# Mutating a Minibinder Against a Bacterial Nuclease

A methionine at the very start of the target chain leads into a β-strand that a binder can pair with, beside a surface rich in aromatic and aliphatic side chains. The target is a bacterial PD-(D/E)XK nuclease superfamily protein, possibly a single domain of it, and the design was an 80-residue minibinder. All structures and effects described here came from computation, not experiment.

Target sequence: MDIIITYNNYKYIIEMKIWRGQKYHEKGIKQLCDYLEINDLDKGYLVIFNFNKNKEYKEELINADGKDIVAILV

Starting binder sequence: DPVMYIDIYKDGSMEVIFPDGTIVKFPAVSGTLKEKLEAPLVAVFARVLMAMSGEKDKEKIVKAARRYADIIIKLLEENQ

Structure prediction before any mutation:
């Protein structure tokens, strides 16, 4: 699911996903890059929820297709 | 892919348009950005997470929604 937030003339594009494994994570990165390109933006956020008790909070900085993606695993 | 829009105004009020076209408005309250936005964002993300995950455990949903709200508030604090 895509979330578009506007605040103080800033626009944030966020892809919200449930963790389904590494293959889905890589697909999520590509989907977000394509959406950022359509919106003429250079930075986006990928937030992944894992309801499994064994997952820890993690931040990852990814550069893909010339876009800066902050991936956050919660 | 479904899209949700969250418009947050300088006074701290918020308008949310859910993917099904439902519109929810939250009035401005006084306080810090966190005090203004945390409860509204938790409510919004709890609704979304229940719909996306099918999870029925309210405590798990609220915990996840609060983490998401905290992430968003932190991002917005950079552009106050």
């Amino acid at each position: 699911m895509d979330i578009i937030i506007t605040y103080n003339n800033y626009k944030y594009i966020i892809e919200m996903k449930i963790w389904r494994g590494q293959k889905y994570h890589e697909k999520g990165i590509k989907q977000l890059c394509d959406y950022l390109e359509i919106n003429d933006l250079d930075k986006g956020y990928l937030v992944i929820f894992n309801f499994n008790k064994n997952k820890e909070y993690k931040e990852e900085l990814i550069n893909a297709d010339g876009k800066d993606i902050v991936a956050i695993l919660v | 892919d479904p899209v949700m829009y969250i418009d947050i105004y300088k006074d701290g009020s918020m308008e949310v348009i859910f993917p099904d076209g439902t519109i929810v408005k939250f009035p401005a309250v006084s306080g810090t950005l966190k005090e203004k936005l945390e409860a509204p964002l938790v409510a919004v993300f709890a609704r979304v997470l229940m719909a996306m995950s099918g999870e029925k455990d309210k405590e798990k949903i609220v915990k996840a929604a609060r983490r998401y709200a905290d992430i968003i508030i932190k991002l917005l604090e950079e552009n106050q």

The binder's first strand formed backbone hydrogen bonds with target Asp2, Ile4 and Thr6, while its two helices covered the neighboring hydrophobic surface. Each mutant was made from and compared with the baseline, the best design up to that point. Below, target residues are labeled as such, and all others belong to the binder.

1. D1S + Y5F + I72V ranked level with the baseline and was not kept. Asp1 had sat near the like charges of target Asp2 and Glu15, whereas serine hydrogen-bonded to target Asp2. Phe5 still lay against target Ile4, and Val72 against target Ile5. The friendlier N-terminal chemistry brought no net gain in this combination.

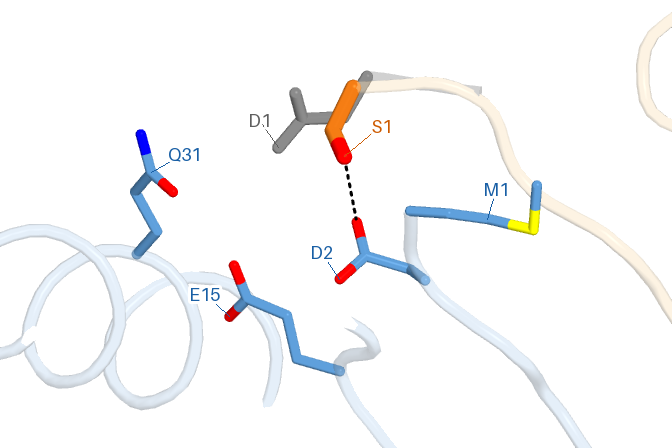
D1S is shown with target Met1, Asp2, Glu15 and Gln31, with the old side chain gray, the new one orange and target residues blue. These views use one predicted model apiece and draw its polar contacts as dashes; the discussion ignores those that don't recur across predictions.

2. I6F + M52Y + L76Y ranked far worse, and no reliable binding arrangement was predicted. Ile6 had contacted target Ile3 and Ile5, Met52 had covered target Met1, Met16 and Lys17, and Leu76 had met target Tyr7 and Tyr12. Aromatic rings may have crowded these sites, but no single mutation could be blamed.

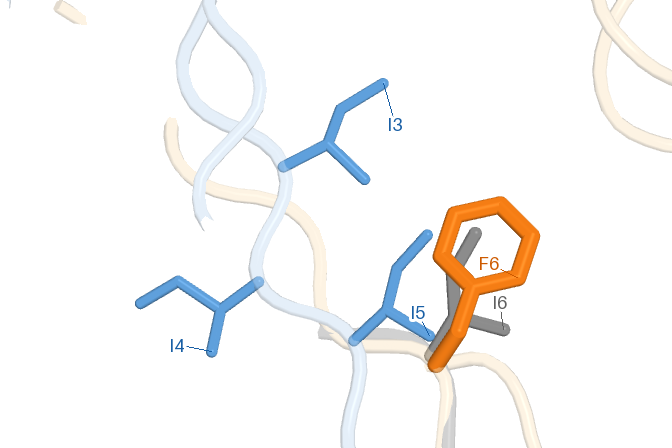
I6F is shown with target Ile3, Ile4 and Ile5.

3. P2T + Y9F + A64P left the ranking essentially unchanged. Thr2 preserved proline's contact with target Met1 and its backbone bond to target Asp2. Position 9, already marginal, drifted from target Tyr7, and Pro64 lost alanine's contacts with target Phe49 and Phe51. The binder resettled, bringing Leu37 to target Ile5 and Val44 to target Ile3, which may have compensated.

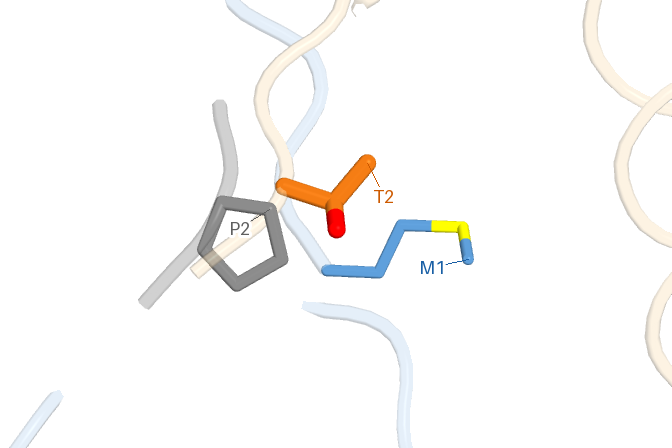
P2T is shown beside target Met1.

4. M4L + V48A + R67K scored about the same as the baseline. Leu4 maintained the strand pairing and reached target Met1 as well as Ile3. The smaller Ala48 held target Met1 but lost Met16, and Lys67 only grazed target Val74 where arginine had contacted target Tyr57. The interface seemed to absorb these conservative exchanges.

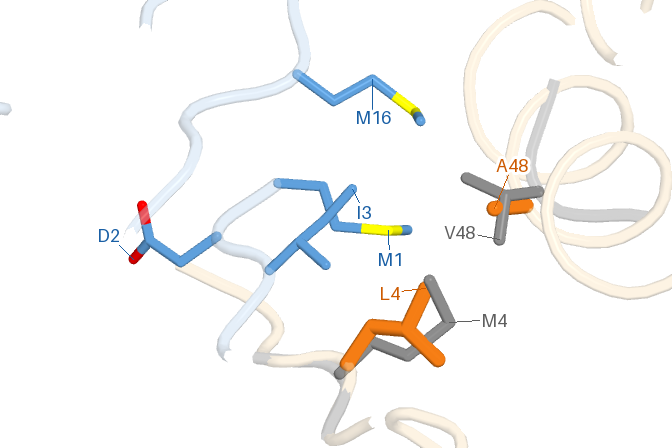
M4L and V48A are shown with target Met1, Asp2, Ile3 and Met16.

5. M52R + A64S + L76E scored far below the baseline, and the complex could not be modelled with confidence. Met52, Ala64 and Leu76 had all faced largely nonpolar patches, including target Met16, Phe49 and Tyr7, respectively. Burying charged or polar groups costs them their hydration, a plausible penalty here, although their separate effects were unresolved.

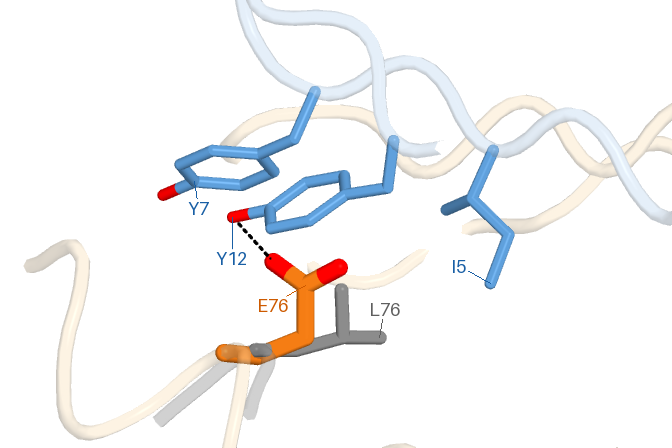
L76E is shown with target Ile5, Tyr7 and Tyr12.

6. D1S + K10T + A64M was expected to enhance affinity and became the baseline. Ser1 again replaced a like-charge approach with a hydrogen bond to target Asp2. Thr10, like lysine, only brushed target Asn8, while Met64 offered a larger nonpolar surface to target Phe49 and Phe51. Since D1S had also appeared in mutant 1 without a gain, it could not simply be given the credit.

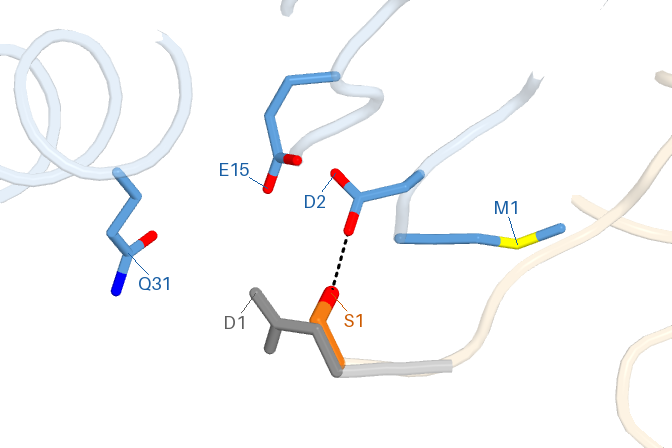
D1S is shown among target Met1, Asp2, Glu15 and Gln31.

7. T10K + K25R + Y68L ranked better and was carried forward. The restored Lys10 remained peripheral, and Arg25 stayed clear of the target. Leu68 retained tyrosine's contacts with target Met16, Val47 and Phe49, and Phe45 now reached target Ile3. A smaller side chain without a hydroxyl may have fitted this hydrophobic patch more comfortably, though Y68L was not tested alone.

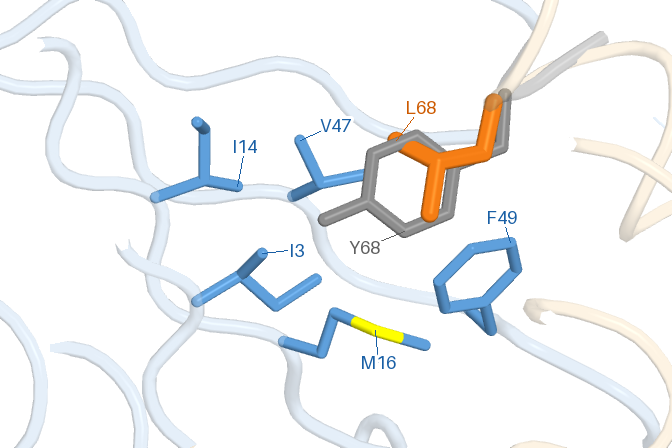
Y68L is shown with target Ile3, Ile14, Met16, Val47 and Phe49.

8. D7A + I8M made no appreciable difference to the ranking. Alanine gave up the hydrogen bond from Asp7 to target Thr6. Met8 preserved the backbone bond to that residue and the contact with target Ile5, but lost target Tyr7. The backbone bond between Asn79 and target Asn8 also disappeared, suggesting that these lost contacts were dispensable while the strand stayed paired.

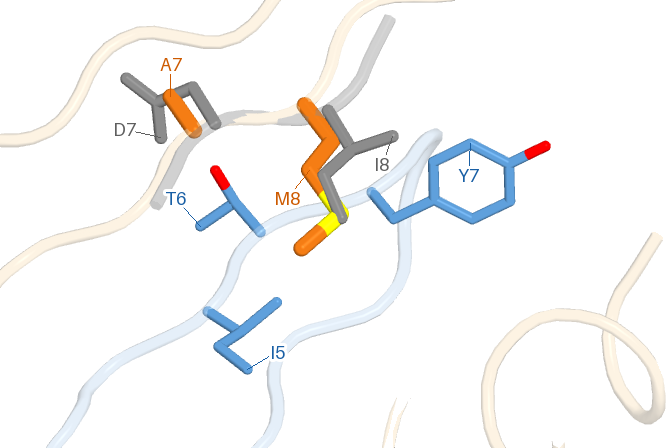
I8M and D7A are shown with target Ile5, Thr6 and Tyr7.

9. Y5L + I6K + L68Q ranked worse. Ile6 had contacted target Ile3 and Ile5 and paired with the backbone of target Ile4 and Thr6. Lys6 did neither, and Leu5, replacing a tyrosine that had rested on target Ile4, took over the pairing as the strand slipped. Gln68 kept target Phe49 but lost Met16 and Val47. Both polar replacements probably suited their nonpolar surroundings poorly.

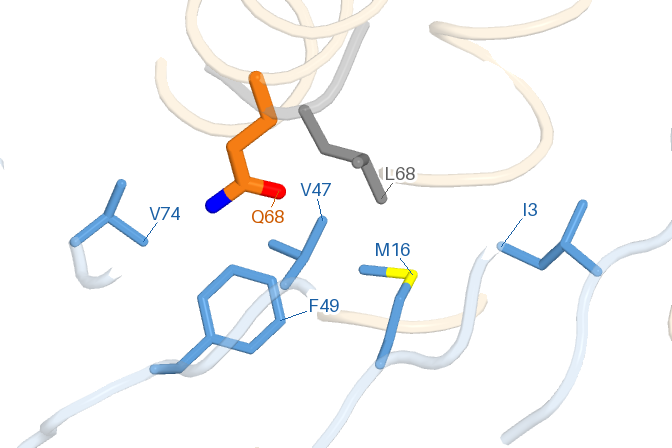
L68Q is shown with target Ile3, Met16, Val47, Phe49 and Val74.

10. M52E + M64K + L76V scored on a par with the baseline. Glu52 largely withdrew from target Met1 and Met16, and Val76 kept target Tyr7 but not Tyr12, which Leu75 picked up. Lys64 retained methionine's contacts with target Phe49, Phe51 and Val74 and added hydrogen bonds to the backbone of target Asn50 and Val74. These gains may have offset the losses, and a charge at position 52 was evidently not always damaging.

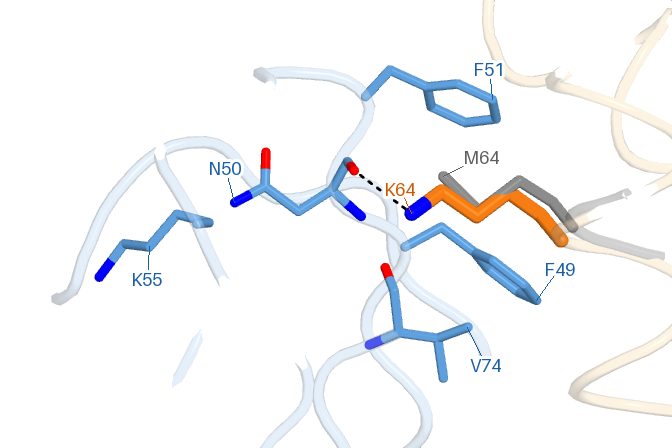
M64K is shown with target Phe49, Asn50, Phe51, Lys55 and Val74.

11. L75A + N79M + Q80Y was expected to reduce affinity. Ala75 scarcely reached target Tyr45, where leucine had rested. Met79 lost asparagine's hydrogen bonds to target Asn8 and Tyr12 and its contact with target Tyr10, while Tyr80 gave up glutamine's faint contacts with target Tyr7 and Asn8. The end of the second helix had apparently lost much of its hold on the tyrosine cluster.

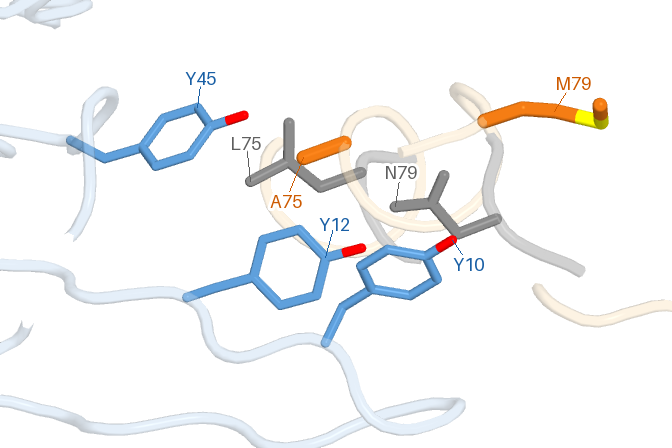
N79M and L75A are shown with target Tyr10, Tyr12 and Tyr45.

12. I8R + L33V + E55M scored below the baseline. Arg8 kept its backbone pairing and its contact with target Tyr7 and hydrogen-bonded to target Asn8, but left target Ile5. The shorter Val33 fell back from target Tyr7, and Met55 lost glutamate's contact with target Phe51. The binder moved on the target, and the new polar bond seemingly did not repay the lost packing.

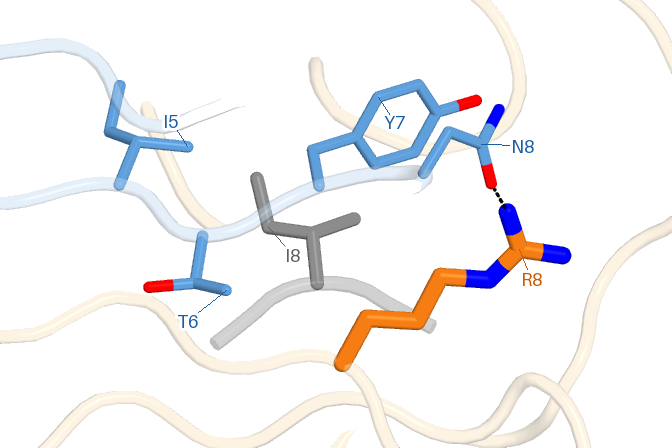
I8R is shown with target Ile5, Thr6, Tyr7 and Asn8.

13. M4K + D7G + L76T ranked worse. Lys4 lost methionine's packing against target Met1 and Ile3, along with the backbone bonds to target Asp2 and Ile4. Gly7 dropped the hydrogen bond to target Thr6, and Thr76 kept target Tyr7 but not Tyr12. Similar losses at positions 7 and 76 had been tolerated before, so suspicion fell on the charged Lys4, perhaps aided by glycine's poor strand propensity.

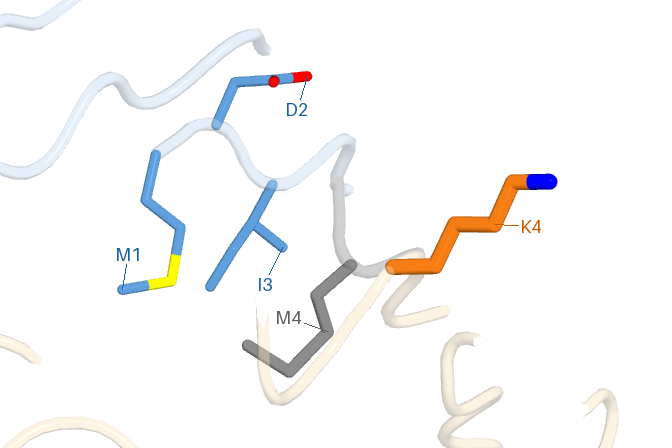
M4K is shown with target Met1, Asp2 and Ile3.

14. M4V + I8V + V48I ranked alongside the baseline. Both valines preserved the backbone pairing, as suits a residue that favors strands, although Val4 no longer reached target Met1 or Ile3, and Val8 lost target Ile5. Ile48 added target Ile3 to its contacts with target Met1 and Met16, possibly filling the space left by the smaller residue at position 4.

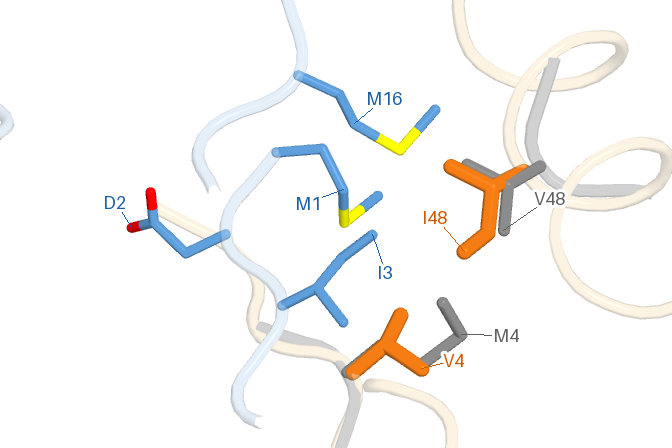
M4V and V48I are shown with target Met1, Asp2, Ile3 and Met16.

15. M64G + R67K scored above the baseline and replaced it. Glycine surrendered methionine's contacts with target Phe51 and Val74 and only skimmed target Phe49. Lys67 contacted target Val74 as arginine had, and Leu75 gained target Tyr12. The contacts did not readily explain the gain, particularly as R67K had been part of the neutral mutant 4.

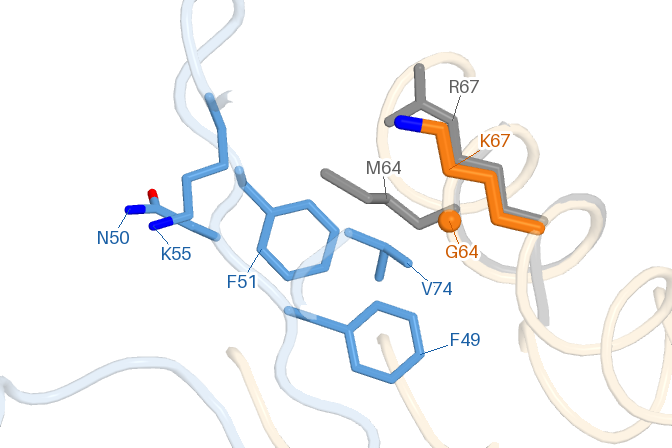
M64G and R67K are shown with target Phe49, Asn50, Phe51, Lys55 and Val74.

16. P2N + I8Y + I72L was expected to reduce affinity. Asn2 kept the backbone bond to target Asp2 but lost proline's contact with target Met1. Tyr8 lay against target Tyr7 and Asn8 and left target Ile5, while Leu72 retained target Ile14 but traded target Ile5 for Tyr45. The binder changed position, and the withdrawal of both side chains from target Ile5 may have contributed to the decline.

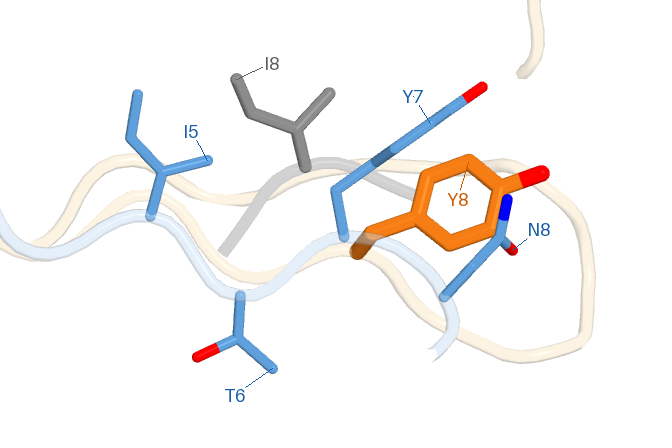
I8Y is shown with target Ile5, Thr6, Tyr7 and Asn8.

17. T22R + I72V + L76V ranked neither better nor worse. Position 22 remained outside the interface. The valines held target Ile5 and Tyr7, respectively, while losing target Ile14 and Tyr12. New hydrogen bonds, from Lys10 to target Asn8 and from the Leu75 backbone to target Tyr12, may have balanced the trimming.

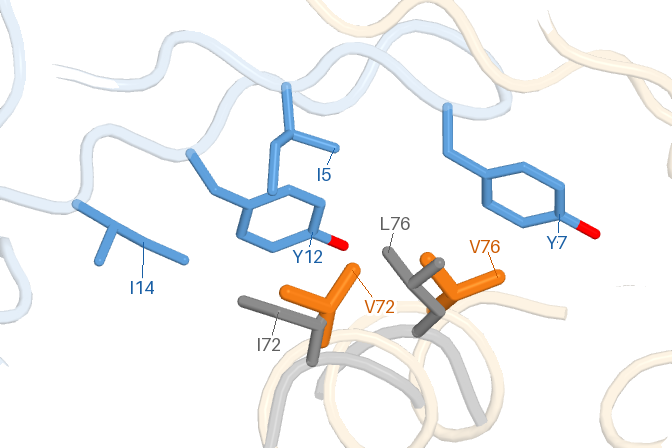
I72V and L76V are shown with target Ile5, Tyr7, Tyr12 and Ile14.

18. V48F + L49Q scored below the baseline. Phe48 kept target Met1 but exchanged target Met16 for Ile3. Leu49 had spanned target Met16, Phe49 and Phe51, whereas glutamine made only a glancing contact with the methionine. Met4 and Pro19 also lost target Met1. The ring may have displaced its neighbors while the amide left a hydrophobic patch poorly covered.

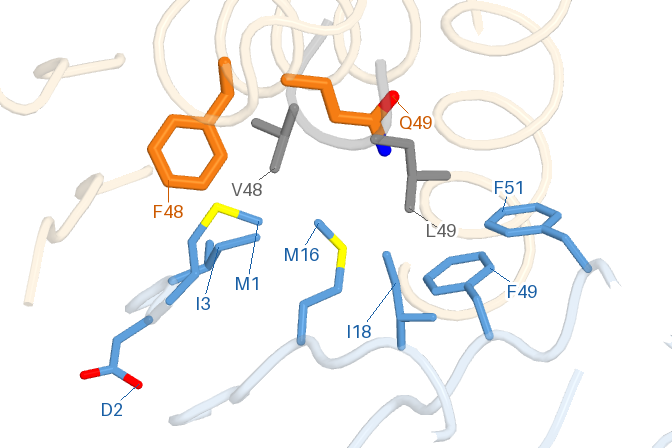
V48F and L49Q are shown with target Met1, Asp2, Ile3, Met16, Ile18, Phe49 and Phe51.

The best design overall was mutant 15, which differed from the start by D1S + K25R + A64G + R67K + Y68L. It ranked far better than the starting binder, and its interface was predicted with confidence.

Final binder sequence: SPVMYIDIYKDGSMEVIFPDGTIVRFPAVSGTLKEKLEAPLVAVFARVLMAMSGEKDKEKIVKGARKLADIIIKLLEENQ

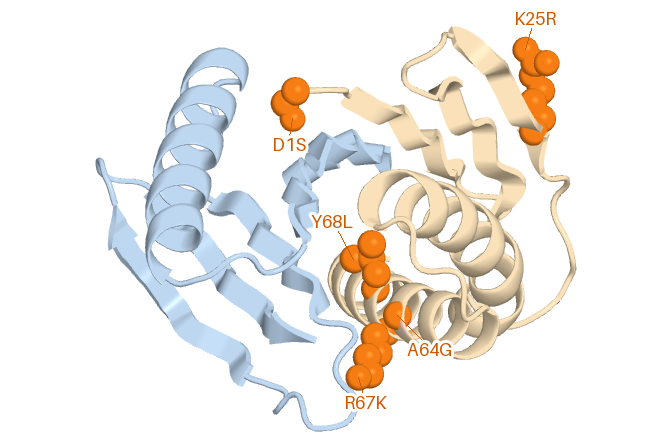
The final complex is shown with the target pale blue, the binder pale orange and the side chains that differ from the start as orange spheres.

The predictions favored a binder whose positions 2, 4, 6 and 8 paired with the backbone of target Asp2, Ile4 and Thr6. Nonpolar side chains suited this strand: methionine, leucine or valine at 4, isoleucine at 6, and isoleucine, methionine or valine at 8. Serine at position 1 offered a hydrogen bond to the acidic target Asp2.

On the helices, the favored arrangement placed a small or medium aliphatic residue at 48, Met52, Leu49 and Leu68 over target Met1, Met16, Val47, Phe49 and Phe51. Isoleucine or valine at 72 covered target Ile5, while Leu75, leucine or valine at 76, and the hydrogen-bonding Asn79 engaged the target's tyrosines. Position 64 was permissive, with both methionine and glycine appearing in improved designs.

Because the mutations came in groups, the cautions are inferences. The predictions disfavored designs with charges at 4, 6 or 8, aromatic rings at 6, 8, 48, 52 or 76, polar residues at 49, 68 or 76, arginine at 52, or the combined loss of Leu75 and Asn79. Above all, they favored an intact strand pairing backed by moderately sized hydrophobic side chains.